# Side chains at a minibinder interface with a GXWXG domain

The surface covered by this binder lay across two helical stretches and their adjoining loops on a GXWXG domain-containing protein from Actinomycetes. It had a largely nonpolar centre and a rim of charged residues. All structures and binding effects here were predicted from modelled interfaces rather than measured.

Target sequence: MSTRERFDELRSAVAPTPAQLDELWSDLEVATVEDMLGHWAGGDFAMEHPASALLEKIKWHGKWFDGPLDVSPIVVRSDDGGIEANAAAAGGGAASVWSVEFRGESTATMVYDAMGVFDHFKKVDGDTVVGIMNGKLEPVFGTNDLYYFWLEREK

Starting binder, 88 residues: VEEEEKEAIRRILRFLLFLFEGENEKYYEFLEEALEEAENGEISLDEFIEILEELREEMAEDGESSAILSIVAFYINKLRKYRERRRR

Predicted starting complex, target first:
Amino acid sequence: MSTRERFDELRSAVAPTPAQLDELWSDLEVATVEDMLGHWAGGDFAMEHPASALLEKIKWHGKWFDGPLDVSPIVVRSDDGGIEANAAAAGGGAASVWSVEFRGESTATMVYDAMGVFDHFKKVDGDTVVGIMNGKLEPVFGTNDLYYFWLEREK
Amino acid sequence: VEEEEKEAIRRILRFLLFLFEGENEKYYEFLEEALEEAENGEISLDEFIEILEELREEMAEDGESSAILSIVAFYINKLRKYRERRRR
Repeated sequence: MSTRERFDELRSAVAPTPAQLDELWSDLEVATVEDMLGHWAGGDFAMEHPASALLEKIKWHGKWFDGPLDVSPIVVRSDDGGIEANAAAAGGGAASVWSVEFRGESTATMVYDAMGVFDHFKKVDGDTVVGIMNGKLEPVFGTNDLYYFWLEREK
Repeated sequence: VEEEEKEAIRRILRFLLFLFEGENEKYYEFLEEALEEAENGEISLDEFIEILEELREEMAEDGESSAILSIVAFYINKLRKYRERRRR
């Protein structure tokens, strides 16, 4: 089964576990900072994590990587059908992206300006990545459990 | 240990208050009262688990969405596991 097929299976699964998602993650290709540039729509894996409820409440749409020092980590849907960056939902700032070591691999990692939170990325393919939210999660969510999500490149 | 527990309780309550803000006044007010007690250090771990269990039961009776119920259940399970490790 290809990594794309395994990703699609987990995305449609009922409550995939961190162990299942980590098995997929280990086989993905690392993402470069350049790989992340562009606009992305996002979703999650229906796992039990408080970040899922947060993203639903704020109507999270995705992330915009307009440059390595110019990242809008929380782009939201407005009531009028528009899409806009929401700095308040990101703790009052934006983000940047760097190559950072995680689990023995150097991969693109988004760093929030206003929170001690990091998103690590690996590629399913050129248009799809898996993200893992890491960092000082307990002050934000009341847990240090990692949160897993995906991004699909927008046209 | 005990002070870390009290701070964890406060953090979870503040997060839940944010989630329920503007969504359901009944649950928001319930959580607001709990946070007031937690700020004063008046809620034990056992009491907090009971508070969340009551909230989950009421939400289920009121027909709340499964996503919101899942988050409350997440914290209940997390706290039960923590309590079990502490007793060892």

The binder's first and fourth helices faced the target's nonpolar Pro50, Ala53, Leu54 and Phe141. Around them, binder Arg11, Glu23 and Lys78 formed salt bridges with target Glu138, Lys57 and Asp145, respectively. Each candidate was built on the current lead and compared with it.

## Leu19 to Lys and Glu21 to Ser

In a word, the prediction for this pair was "worse". Binder Leu19 had rested against target Ala53, and both replaced residues had made backbone hydrogen bonds to target Lys57. The candidate could not be placed reliably, but a new positive charge near Lys57 may have been unfavourable. The lead stayed.

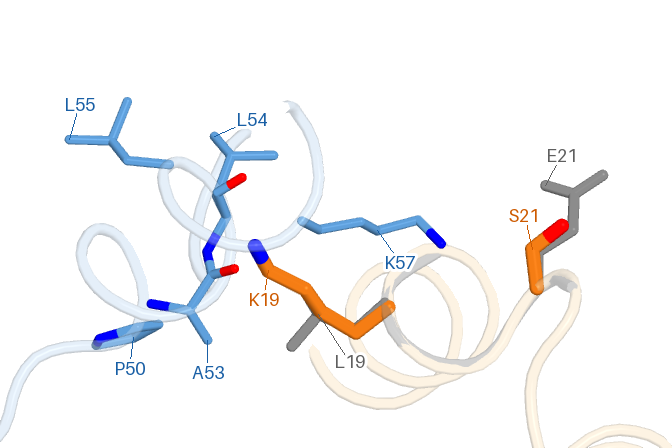
Leu19 to Lys and Glu21 to Ser, overlaid on the lead's pose near Ala53, Leu54 and Lys57, with old side chains gray, new ones orange and target residues blue. These views use one predicted model apiece and draw its polar contacts as dashes; the text follows the consensus of the predictions, so the two can differ.

## Phe15 to Tyr, Phe18 to Tyr and Glu21 to Asp

For this candidate, the interface was predicted to bind less well, and its pose was uncertain. The binder's two phenylalanines had flanked target Leu54, with Phe15 also touching Pro50 and Phe141. Added hydroxyls may have lacked partners there, though the shorter acid at 21 could also have contributed. The changes were dropped.

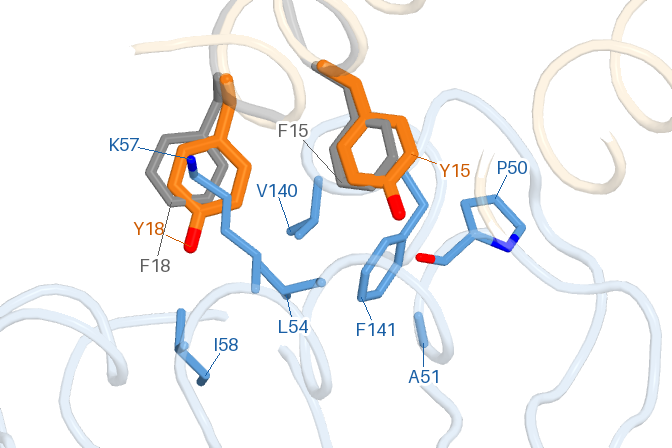
Phe15 to Tyr and Phe18 to Tyr, overlaid on the lead's pose beside target Pro50, Leu54, Lys57 and Phe141.

## Arg11 to Ile and Ser70 to Lys

Put simply, these changes were predicted to make the binder hold much more tightly. Binder Ile11 gave up arginine's salt bridge to target Glu138 but still touched Pro139, whose nonpolar ring plausibly suited it. Position 70 made no lasting contact before or after, so the contacts did not account for so large a gain. Both changes entered the lead.

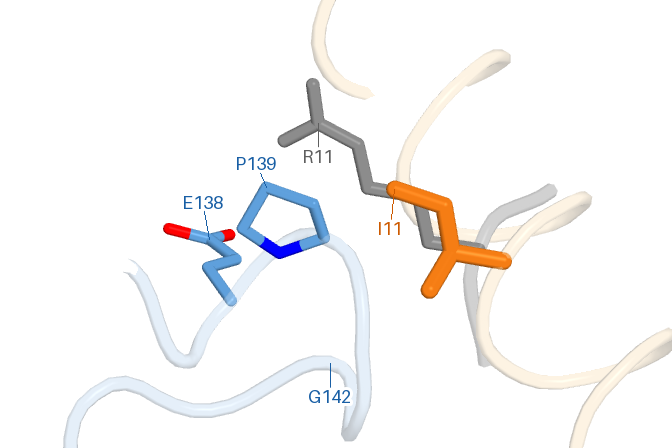
Arg11 to Ile beside target Glu138, Pro139 and Gly142.

## Ile11 to Leu, Glu23 to Gln and Tyr75 to Leu

The short verdict on this trio was much weaker predicted binding, with no dependable pose. Binder Gln23 lacked the charge for a salt bridge to target Lys57. Leu75 lacked the ring that had met target Pro50 and the hydroxyl that could bond to Phe141's backbone. Either loss, or the reshaped side chain at 11, might have mattered. The lead was unchanged.

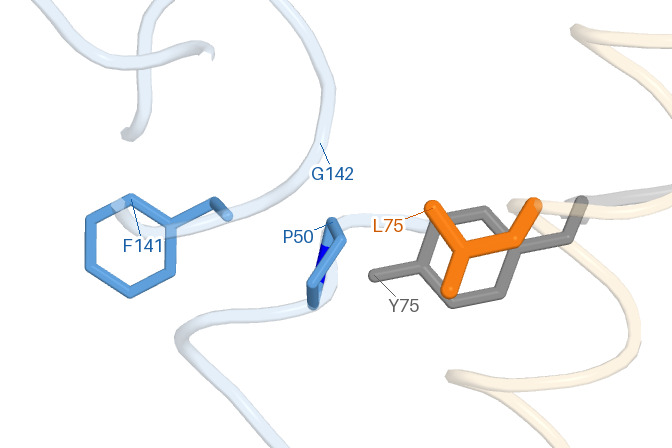
Tyr75 to Leu near target Pro50, Phe141 and Gly142.

## Ala73 to Asn and Phe74 to Ile

With this pair, the modelled interface bound far less well. Binder Phe74 had spanned target Glu48, Pro50 and Thr143, whereas Ile74 reached only Glu48, although binder Lys78 now touched Thr143. Position 73 stayed off the interface, so losing the broad ring seemed the likelier cause. The candidate was set aside.

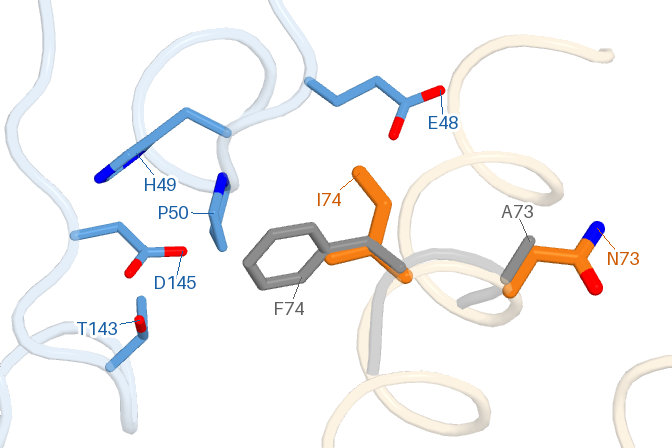
Phe74 to Ile and Ala73 to Asn near target Glu48, Pro50 and Thr143.

## Glu23 to His and Phe74 to His

In plain terms, these histidines were expected to loosen the binder's grip greatly. No trustworthy pose emerged. Binder His23 could not supply a negative charge for target Lys57, and His74 offered a smaller, more polar ring where phenylalanine had covered target Pro50. Neither was kept.

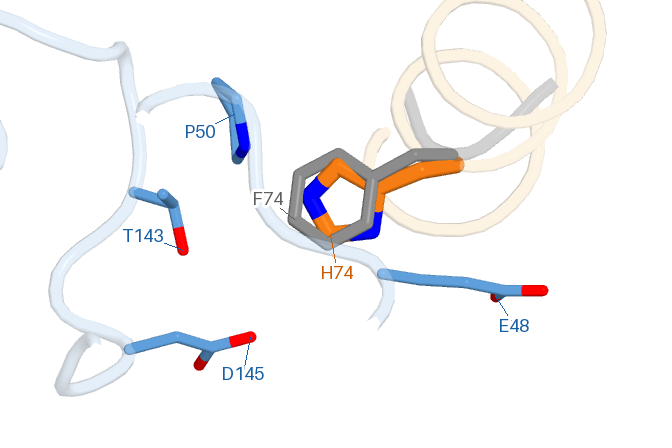
Phe74 to His, overlaid on the lead's pose near target Glu48, Pro50 and Thr143.

## Ala8 to Arg and Phe15 to Asn

One word covered the prediction for this pair: better. Binder Arg8 formed a salt bridge with target Glu138, which alanine had not reached. Asn15 lost phenylalanine's contacts with target Pro50 and Phe141, but still touched Leu54 and hydrogen-bonded to the backbone of Val140. Binder Leu19 also gained contact with Leu54, while Tyr75 no longer lay against Phe141.

The new polar bonds apparently outweighed the lost nonpolar contact, and this candidate became the current lead.

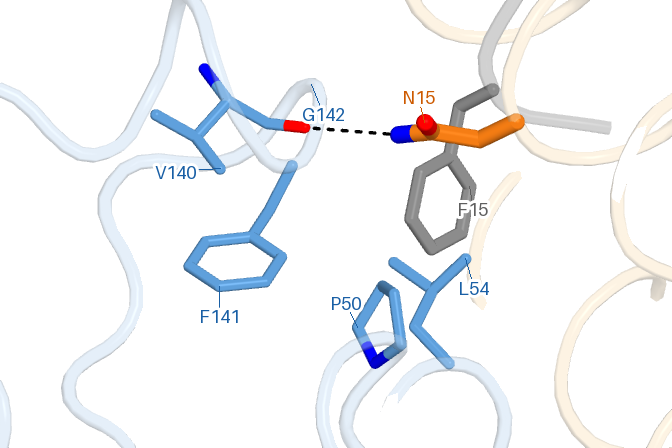
Phe15 to Asn beside target Leu54, Val140 and Phe141.

## Leu19 to Arg and Tyr75 to Arg

For the double arginine candidate, predicted binding was far poorer and the placement unresolved. Binder Leu19 had covered target Ala53 and Leu54, and Tyr75 had touched Pro50 and Gly142. Burying a charge against such surfaces usually costs favourable interactions with water, a possible explanation here. The lead stood.

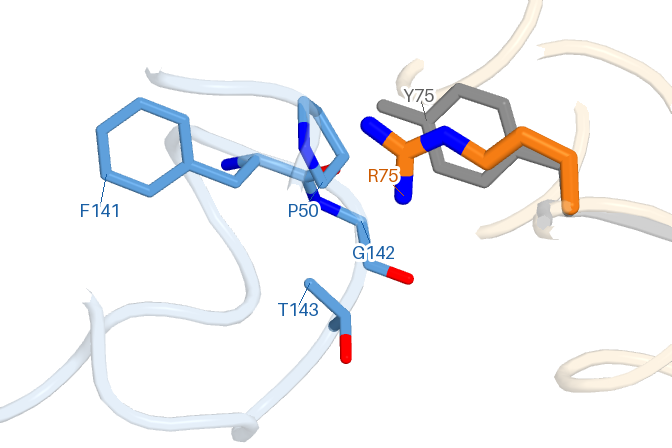
Tyr75 to Arg, overlaid on the lead's pose near target Pro50, Phe141 and Gly142.

## Phe18 to Val and Phe74 to Tyr

Simply stated, this pair was predicted to leave binding about as before. Binder Val18 retained target Leu54 but lost Lys57 and Ile58. Tyr74 preserved the ring's contacts and added hydrogen bonds to target Thr143 and Asp145, while binder Ile11 picked up Phe141. Gains and losses may have cancelled, and the lead was retained.

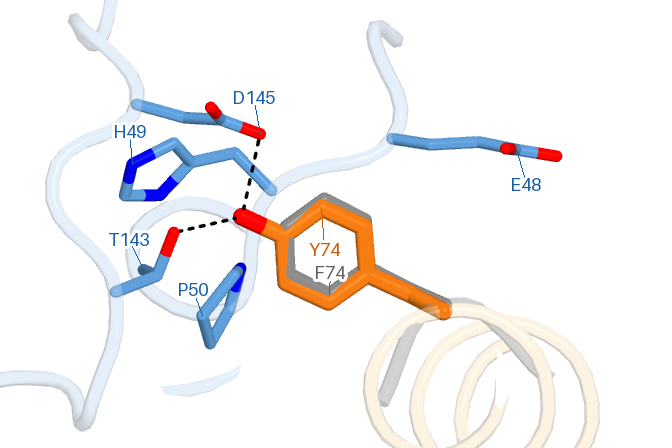
Phe74 to Tyr beside target Pro50, Thr143 and Asp145.

## Phe18 to Arg, Leu19 to Phe and Lys78 to Asp

Summed up, the forecast for these changes was much worse, without a credible pose. Binder Arg18 would have brought positive charge near target Lys57, and Asp78 would have faced target Asp145, turning attraction into repulsion. Phe19 might also have crowded target Ala53. None was carried forward.

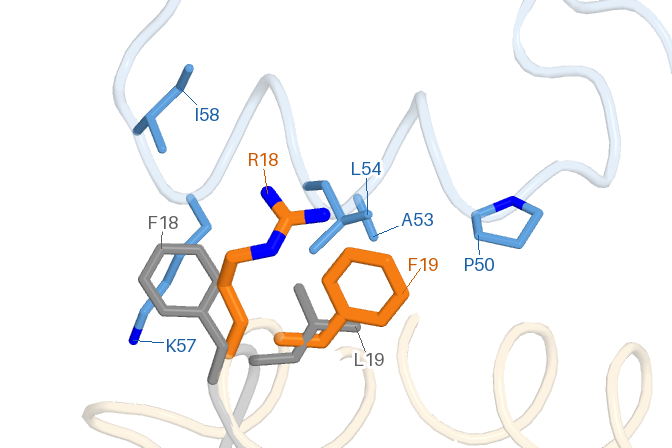
Leu19 to Phe and Phe18 to Arg, overlaid on the lead's pose near target Ala53, Leu54 and Lys57.

## Ile12 to Thr and Phe18 to Gln

This candidate's interface was computed to bind much more weakly, and its geometry remained in doubt. Binder Ile12 had only grazed target Gly142, whereas Phe18 had covered Leu54, Lys57 and Ile58. Glutamine probably suited that patch poorly, though Thr12 could have disturbed the binder's own helix. Both were discarded.

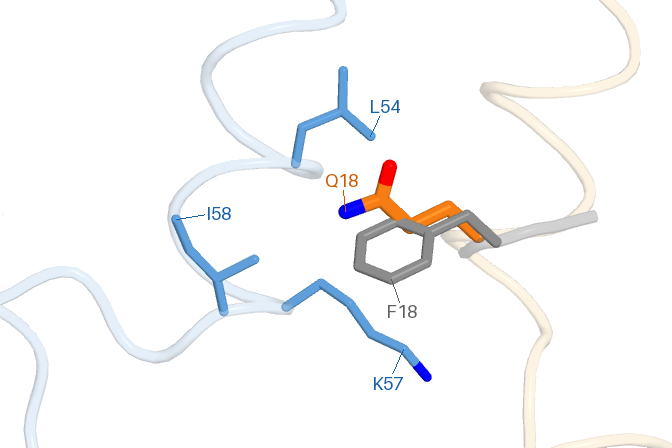
Phe18 to Gln, overlaid on the lead's pose beside target Leu54, Lys57 and Ile58.

## Arg8 to Tyr and Asn15 to Phe

Put plainly, these aromatics were predicted to make the binder stick less tightly. Binder Tyr8 touched target Glu138 and hydrogen-bonded to Gly142's backbone, but the salt bridge was gone. Phe15 regained target Pro50 and Phe141 while forfeiting the bond to Val140. Binder Leu19 also lost Leu54, and Ile71 lost Pro50. The results again favoured Arg8 with Asn15, without separating them, and the lead kept both.

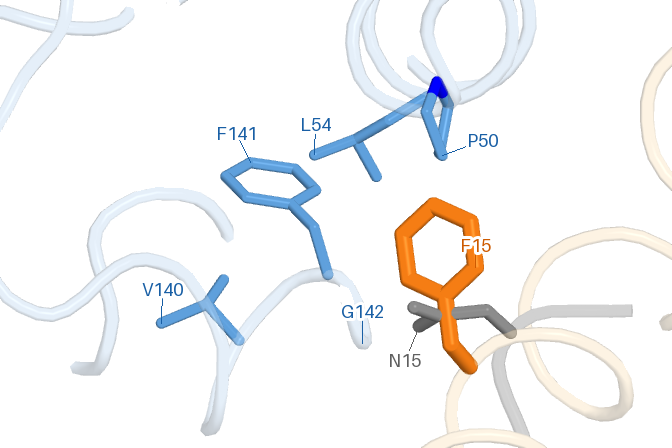
Asn15 to Phe beside target Pro50, Leu54, Val140 and Phe141.

## Leu19 to Val and Tyr75 to Asp

In brief, the prediction for this pair was far worse, and no convincing arrangement was found. Binder Val19 may have been too short to cover target Ala53 and Leu54. Asp75 would have put a charge by target Pro50, probably without reaching Phe141's backbone. The lead did not change.

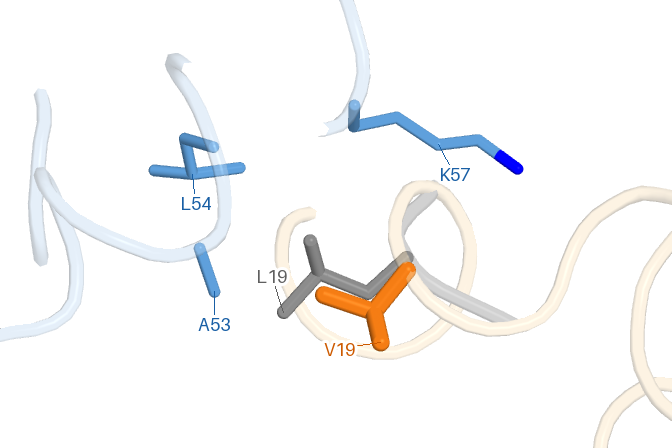
Leu19 to Val, overlaid on the lead's pose near target Ala53, Leu54 and Lys57.

## Ile71 to Lys and Phe74 to Leu

With these changes, the interface was expected to bind far less well, and the pose was unreliable. Binder Ile71 had sat against target Pro50 and Ala53, an unpromising place for a charge. Leu74, like isoleucine earlier, lacked the flat ring that had stretched from target Glu48 to Thr143. Neither was adopted.

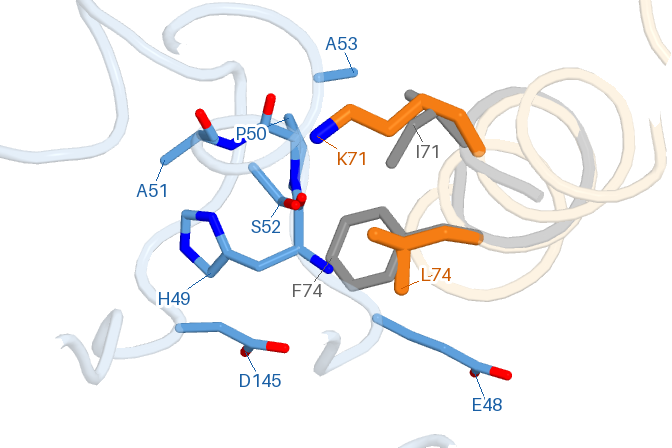
Ile71 to Lys and Phe74 to Leu, overlaid on the lead's pose near target Glu48, Pro50 and Ala53.

## Tyr27 to Phe, Glu37 to Arg and Ala73 to Asn

Put simply, this trio was predicted to tighten binding. None of these binder positions, in the second and fourth helices, touched the target consistently before or after. Binder Arg8 gained a hydrogen bond to target Gly142's backbone, perhaps through a small shift, but the contacts did not explain how. All three entered the lead. Asn73's presence here supported the suspicion that Ile74 had caused the earlier decline.

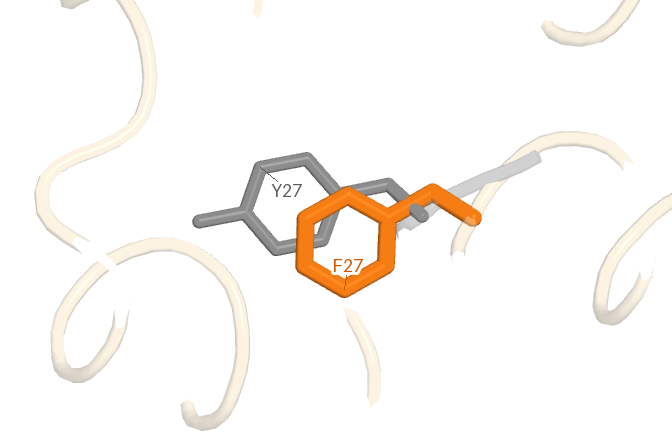
Tyr27 to Phe, with no target residue near enough to be drawn.

## The resulting design

That last candidate was the best overall, with a confidently modelled interface and far better predicted binding than the start. It carried Arg8, Ile11, Asn15, Phe27, Arg37, Lys70 and Asn73.

Final sequence: VEEEEKERIRIILRNLLFLFEGENEKFYEFLEEALERAENGEISLDEFIEILEELREEMAEDGESSAILKIVNFYINKLRKYRERRRR

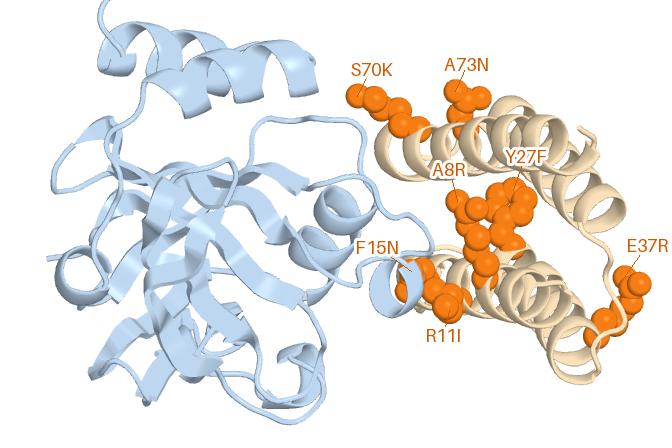
The final complex, with the target pale blue, the binder pale orange and side chains that differ from the start as orange spheres.

## What this target wants from a binder

The predictions favoured nonpolar cover over target Pro50, Ala53, Leu54 and Ile58, supplied by binder Phe18, Leu19 and Ile71, with Ile11 against target Pro139. Binder position 74 appeared to need a large aromatic ring, phenylalanine or possibly tyrosine. Tyr75 and Asn15 combined side-chain contact with hydrogen bonds to the target's backbone at Phe141 and Val140, respectively.

At the rim, the predictions favoured complementary charges: binder Arg8 for target Glu138, Glu23 for Lys57, and Lys78 for Asp145. They argued against charges at binder positions 18, 19, 71 and 75, smaller side chains at 74, and like charges facing each other. Because every candidate combined changes, these preferences remained inferences about individual positions.